The target is the C1q domain-containing protein of Mytilus galloprovincialis.

Target sequence: MTIDSNRRLSELETNKSGRILQHQIYTNNQLMKLQKTYNASLKKIRGAGTLNGEQVVLMAHATFISSNVIQFNDVKLSFGINNLATSKSNGKFVCEKDGTYLVSVSLSIRLTDSDGAFCIQHNGALYSCTESPHGNEWHSYSTTIVMNLKKNDTVWVIHNSSVEKGRYSHFVIIKIY

Starting minibinder sequence: MSERRRLRVSIQVQDNGVTVTLSFDDDGSAEVFAAFSKPLDDEDFLEFLQQAVEAVRAALRRR

Backbone model:
Amino acid sequence: MTIDSNRRLSELETNKSGRILQHQIYTNNQLMKLQKTYNASLKKIRGAGTLNGEQVVLMAHATFISSNVIQFNDVKLSFGINNLATSKSNGKFVCEKDGTYLVSVSLSIRLTDSDGAFCIQHNGALYSCTESPHGNEWHSYSTTIVMNLKKNDTVWVIHNSSVEKGRYSHFVIIKIY
Amino acid sequence: MSERRRLRVSIQVQDNGVTVTLSFDDDGSAEVFAAFSKPLDDEDFLEFLQQAVEAVRAALRRR
């Protein structure tokens, strides 16, 4: 009993240390890939008609859902945004500069009972809804839209059911003009 | 003038796990839907996002 318990605890501590190191290596590699992909994507967005060179980029993971609003407060990349605190407190992106924006949402969803939907809201109005059929397996569903935003406009995502949090659920906002 | 018409097509891909469908409204807005046979992690999502951005840019350039 005691020897087996000590061995199991030592194995758990070794596995925890190994998982922490692997997570740190994975996270660093993912941040480097994200920066490279962001730069390439931004260059392509800007090269064909980008008008001013001001960059606004947000990429975040889902962390929880509050009152059907998906909270994307695990920010992985942020550029050109002065006030993230409001978005991290209520899950709503607040536009700081007029422009044309690309908004992308990708959610991993598994609904076993009935179909669901997630919707992008703009200033409290439903802008785009994406159906997530029920099933036995996790699937990602993505919608990417182009919309005009004015200063103080808000954009957020609602879902009436759970999503897979973390690295499988994404919210991205990129200013194109 | 008060109504926006939206045409939206969503196709689930069985072979390669990625389908990109473009929809355009009369007002020039664009929308891309995709459904995947697996959860997308960061790397897969960023590759998809780059393709979606390129598709949107190409469609907007033709307008």

Every structure and outcome here is a computed prediction, with no binding measurements behind it.

## Step 1: P39L and F48L

Problem: Binder Pro39 rests on target Trp138 and Tyr168, and binder Phe48 on target Ser142. How do P39L and F48L compare with the starting design, our first reference?

Solution: The variant is expected to be a much weaker binder, with no reliable docked position. Losing proline's loop rigidity or the helix's aromatic bulk could be responsible.

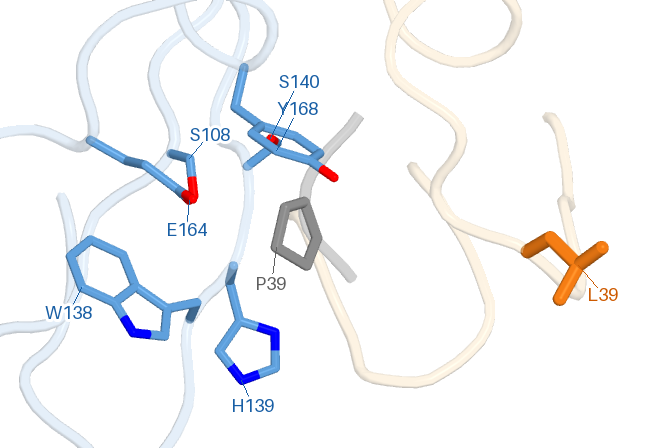
P39L overlaid on the reference pose near target Trp138 and Tyr168, with the old side chain gray, the new one orange and target residues blue. The close-ups each come from a single predicted structure, whose polar contacts are dashed; the description keeps to bonds found in a majority of the models.

## Step 2: S29D and Q50Y

Problem: Binder Ser29, on the third strand, grazes target Tyr127 and Val146, while Gln50, on the helix, brushes target Lys44. What do S29D and Q50Y do?

Solution: They are predicted to diminish binding, and the binder's placement becomes uncertain. Such faint original contacts do not explain why.

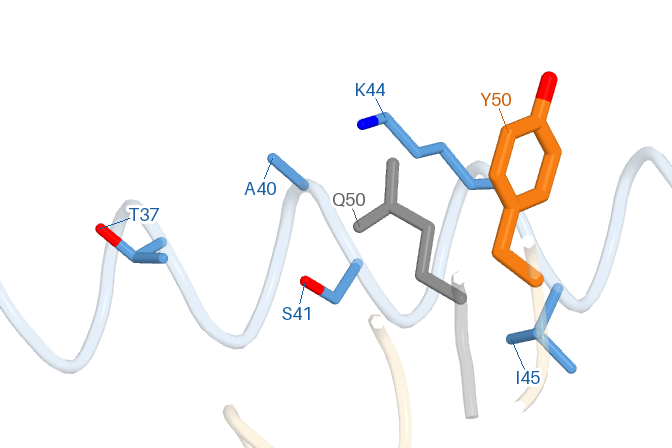
Q50Y near target Ser41, Lys44 and Ile45.

## Step 3: R6F and A34R

Problem: Binder Arg6 has no lasting target contact, and Ala34 hydrogen-bonds to target Ser142, backbone to backbone. What follows from R6F and A34R?

Solution: The pair is expected to hurt, leaving no convincing complex. A long, charged arginine may fit poorly where the strands meet, though either replacement could be responsible.

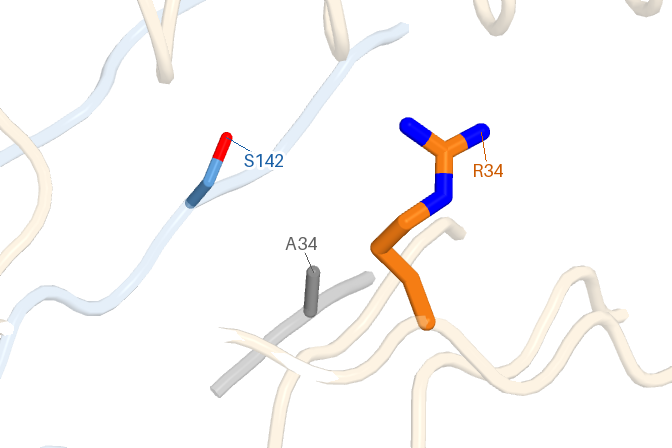
A34R overlaid on the reference pose beside target Ser142.

## Step 4: D41A and E43D

Problem: Binder Asp41 forms a salt bridge with target Arg167 and leans on target Tyr168; binder Glu43 has no steady partner. How do D41A and E43D fare?

Solution: Predicted binding is about the same, so the reference stays. Ala41 retains the Tyr168 contact, Asp43 skims target Leu34, and binder Lys38 loses its backbone bond to target Ser140. The salt bridge also goes and seems dispensable, perhaps because water competes for such charges.

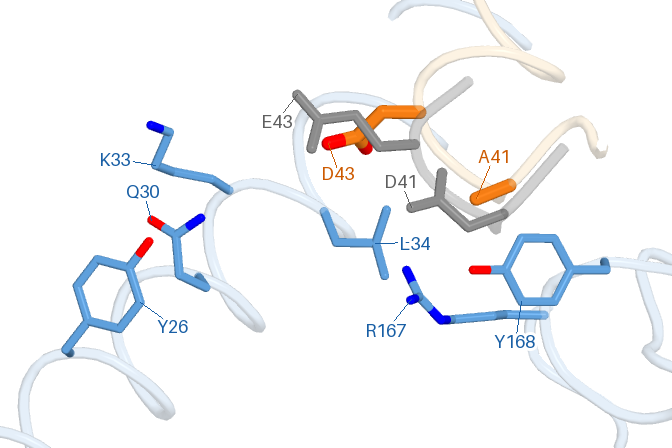
D41A and E43D near target Leu34, Arg167 and Tyr168.

## Step 5: A34L and L40K

Problem: Binder Ala34 pairs with target Ser142, and loop residue Leu40 lies against target Ser140, bonding to it through its own backbone. What happens with A34L and L40K?

Solution: By the model, this variant is far less likely to bind, and it finds no dependable pose. Leucine may crowd the strand, or lysine may put a charge where nonpolar packing is needed.

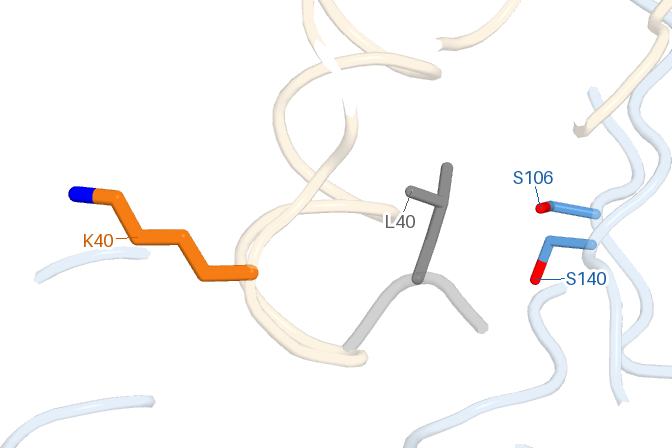
L40K overlaid on the reference pose near target Ser106 and Ser140.

## Step 6: F45H

Problem: On the binder's helix, Phe45 sits against target Met59, Ser106, His170 and Val172. What is the effect of F45H?

Solution: This single replacement is expected to reduce affinity sharply. The model cannot place the binder with confidence. Histidine's smaller, more polar ring probably covers this partly hydrophobic patch poorly.

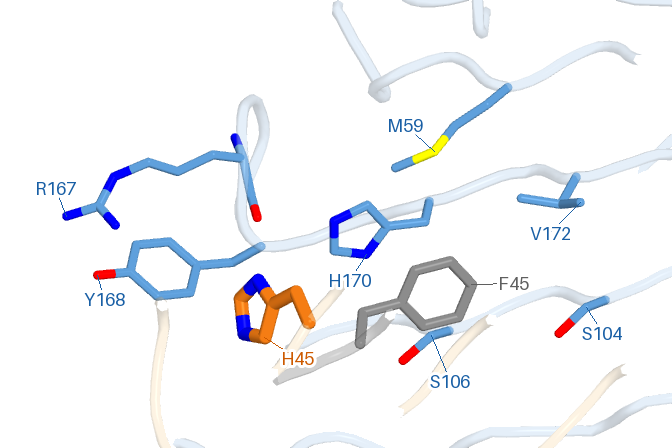
F45H overlaid on the reference pose among target Met59, Ser106, His170 and Val172.

## Step 7: S37P

Problem: Binder Ser37, just past the third strand, lightly touches target Trp138 and His139. What does S37P change?

Solution: It is predicted to boost binding and becomes the reference. Pro37 touches the same residues just as lightly, while backbone bonds from binder Phe36 to target His139 and binder Asp42 to target Arg167 disappear. Contacts do not explain the gain; proline may stiffen the loop in a useful shape.

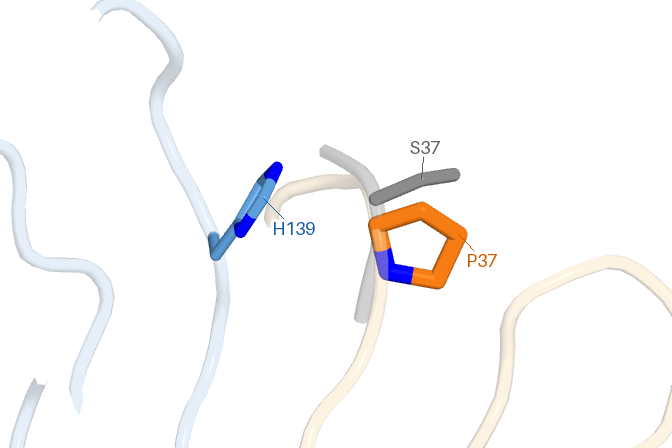
S37P beside target His139.

## Step 8: F45Y and L49F

Problem: Binder Phe45 now contacts target Ser106, His170 and Val172, and Leu49, a helical turn away, meets Val172. Where do F45Y and L49F lead?

Solution: The result is expected to be a much stronger binder and takes over as the reference. Tyr45 keeps the ring's contacts and adds a hydrogen bond to target Ser104. Phe49 reaches target Ile45, Leu102, Ser104, Val172 and Ile174. Large rings seem to fill this mostly nonpolar surface well, with a hydroxyl suiting its serine, but their separate shares are unknown.

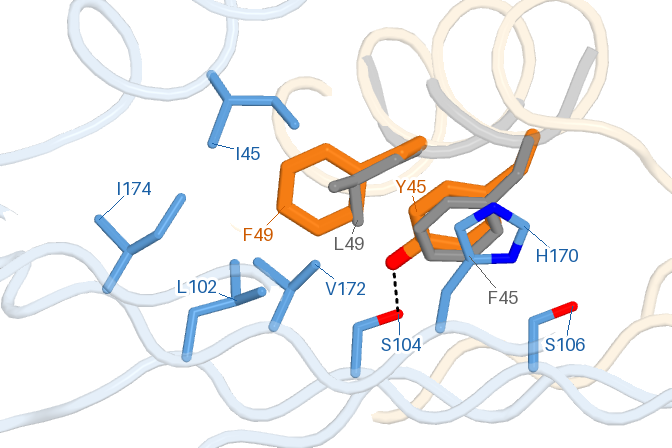
F45Y and L49F against target Ile45, Leu102, Ser104, Ser106, His170, Val172 and Ile174.

## Step 9: S2P and V53F

Problem: Binder Ser2 makes no regular target contact, and Val53, on the helix, touches target Leu102. Do S2P and V53F matter?

Solution: Expected affinity hardly moves, and neither is kept. Pro2 gains no steady contact and Phe53 still meets Leu102, so the extra bulk apparently finds little more to cover.

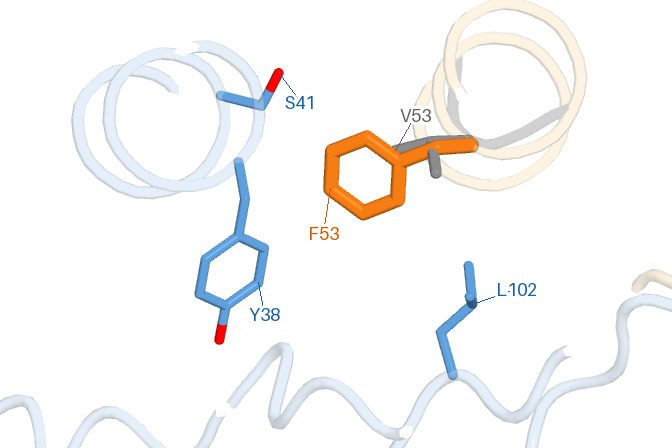
V53F near target Tyr38, Ser41 and Leu102, with the old binder overlaid on the new pose.

## Step 10: A35R

Problem: Binder Ala35, in the third strand, lies against target Tyr141. How does A35R perform?

Solution: The variant is about as likely to bind, by the model, so the reference stands. Arg35 contacts target Tyr141 and His139, hydrogen-bonding to the latter, and binder Lys38 gains a backbone bond to target Ser140. The cost of ordering a flexible side chain may offset these additions.

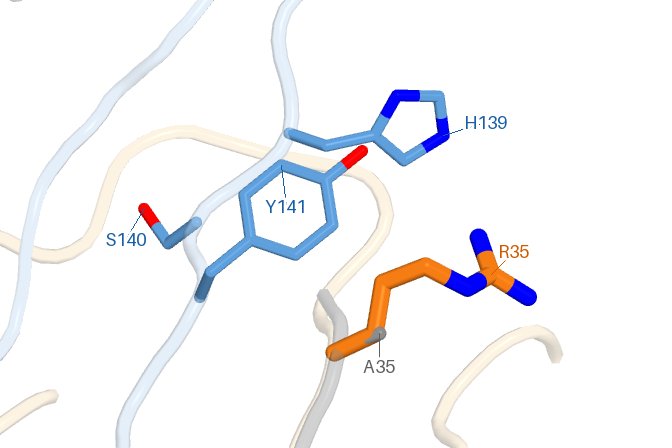
A35R beside target His139, Ser140 and Tyr141.

## Step 11: A34L and D41V

Problem: Binder Ala34 bonds to the backbone of target Ser142, and Asp41 rests on target Tyr168. What comes of A34L with D41V?

Solution: Binding is predicted to diminish greatly, and no trustworthy pose emerges. Step 5 shares both A34L and this outcome, which suggests leucine fits badly here, although it is never tested alone.

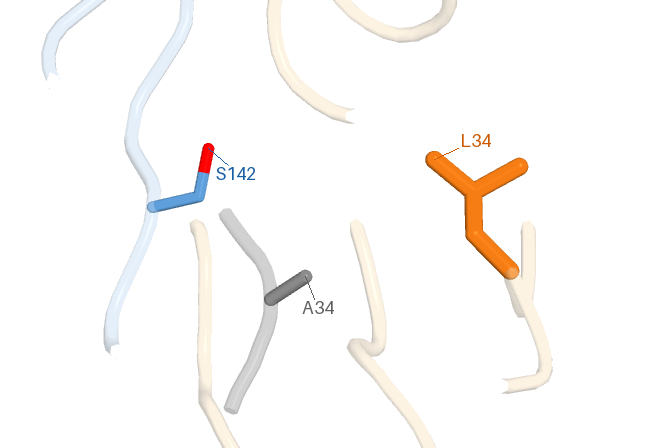
A34L overlaid on the reference pose next to target Ser142.

## Step 12: F33T and Q50D

Problem: Binder Phe33 lies on target Thr130, and binder Gln50 on target Lys44. What is the result of F33T and Q50D?

Solution: Together they are expected neither to help nor to hurt, and the reference is unchanged. Thr33 contacts target Thr143, and Asp50 forms a salt bridge with Lys44. Binder Glu31 gains a hydrogen bond to target Ser128, and binder Asp42 regains its backbone bond to target Arg167. These polar gains may merely balance the lost ring.

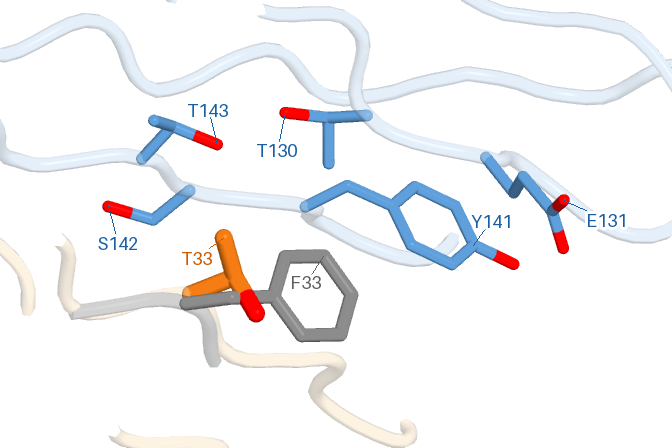
F33T near target Thr130 and Thr143.

## Step 13: F33T and V56I

Problem: Binder Phe33 touches target Thr130, while Val56, late in the helix, touches target Leu102. How does F33T do alongside V56I?

Solution: This combination is expected to enhance affinity, making it the reference. Thr33 again meets target Thr143, and binder Glu31 bonds to target Ser128. Ile56 reaches target Thr144 as well as Leu102. Comparison with step 12 hints that isoleucine's extra carbon improves packing, without isolating its effect.

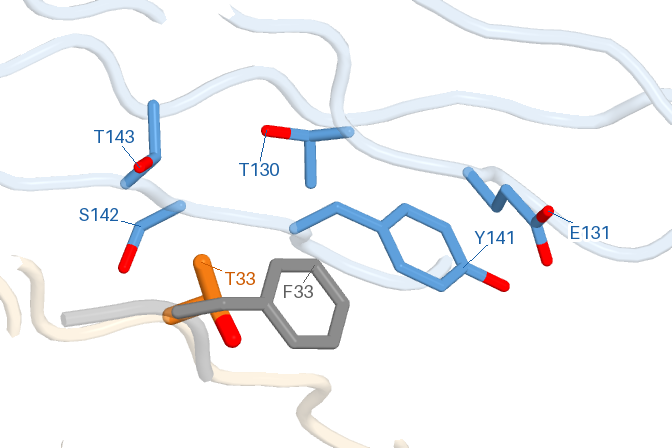
F33T alongside target Thr130, Tyr141 and Thr143.

## Step 14: V32A

Problem: Binder Val32 shares a backbone hydrogen bond with target Thr144. What does V32A do?

Solution: It is expected to hurt badly, and the docking becomes unreliable. Alanine could make the same bond, so the likely loss is valine's preference for strands or its packing within the binder.

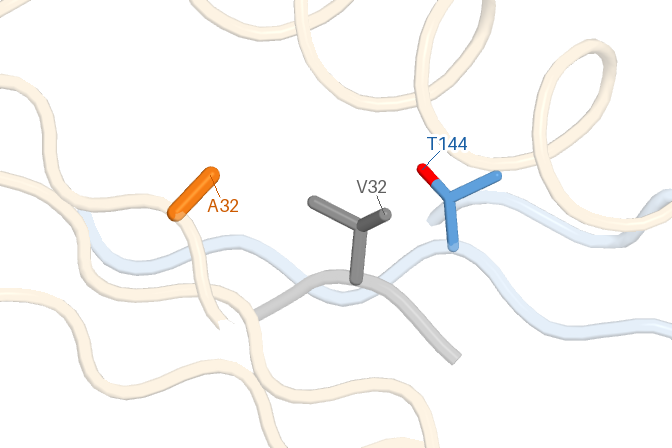
V32A overlaid on the reference pose by target Thr144.

## Step 15: E3A and A34G

Problem: Binder Glu3 lacks a stable target contact, and Ala34 pairs with target Ser142. What about E3A with A34G?

Solution: The model finds this design far less likely to bind and gives it no settled position. Flexible glycine may loosen the strand. Since arginine and leucine also accompany losses, alanine may offer the best compromise of size and stiffness, though each test includes another replacement.

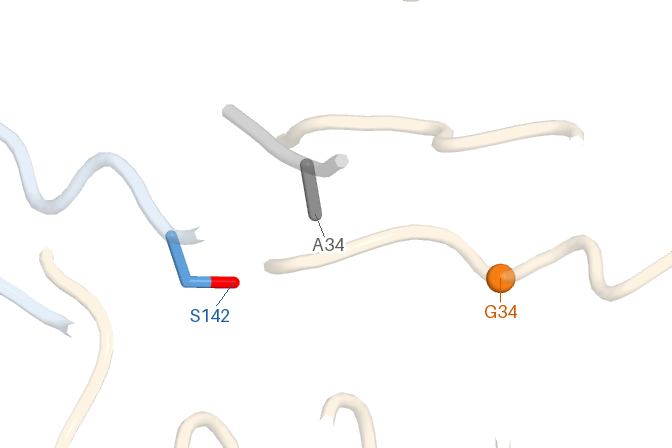
A34G overlaid on the reference pose at target Ser142.

## Step 16: A30P and A35R

Problem: Binder Ala30 makes a backbone hydrogen bond with target Val146, and binder Ala35 touches target Tyr141. How do A30P and A35R work together?

Solution: They are predicted to boost binding, and both enter the reference. Pro30, lacking an amide hydrogen, loses the bond but rests against Val146. Arg35 contacts Tyr141 and bonds to target His139. Binder Arg4 now meets target Cys129, and binder Arg5 lies on target Tyr127, bonding to its backbone. A35R alone makes little difference in step 10, so proline or the combination may matter, perhaps by repositioning the binder's N-terminal loop.

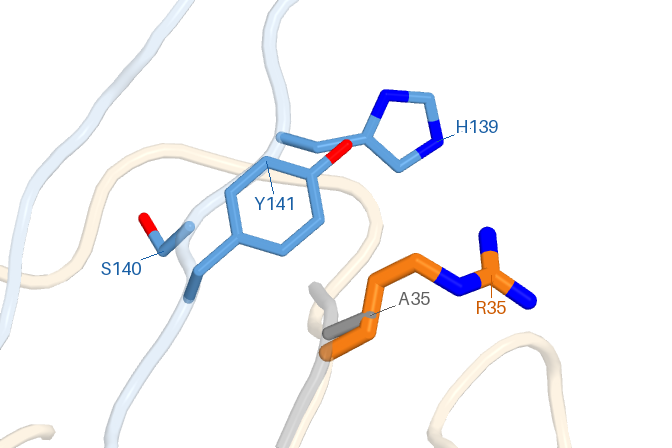
A35R next to target His139, Ser140 and Tyr141.

## What the target wants

The best design overall comes from step 16 and carries A30P, F33T, A35R, S37P, F45Y, L49F and V56I. It is expected to be a much stronger binder than the starting design, and its interface is modelled with confidence.

Final sequence: MSERRRLRVSIQVQDNGVTVTLSFDDDGSPEVTARFPKPLDDEDYLEFFQQAVEAIRAALRRR

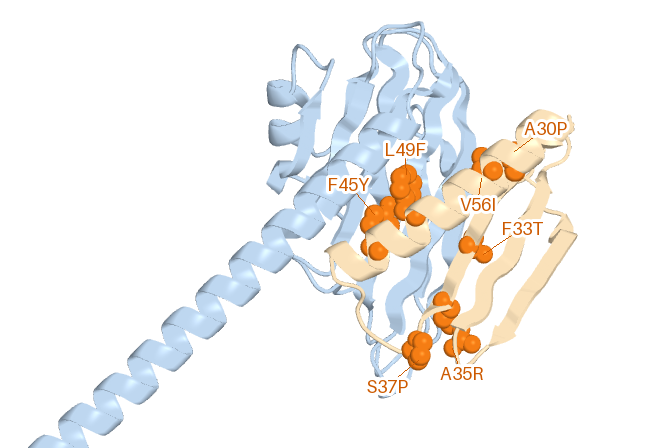
The final complex, with the target pale blue, the binder pale orange and side chains that differ from the start as orange spheres.

The predictions favor a binder strand whose Val32, Ala34 and Phe36 pair through their backbones with target Thr144, Ser142 and Ser140. They support keeping valine at binder position 32, alanine at 34 and proline at 37 in the adjoining loop.

On the binder's helix, they favor large aromatic rings at 45 and 49, covering the target surface around Val172, with tyrosine bonding to target Ser104. Aliphatic side chains at binder positions 53 and 56 suffice against target Leu102. Binder Asp42 bonds to target His61 and His170, though its importance is untested, while salt bridges to target Arg167 or Lys44 show no clear predicted benefit.

The model argues against histidine at binder position 45 and alanine at 32. Less certainly, because these replacements come in pairs, it also discourages bulky residues or glycine at 34, and disturbing binder Pro39, Leu40 or Phe48.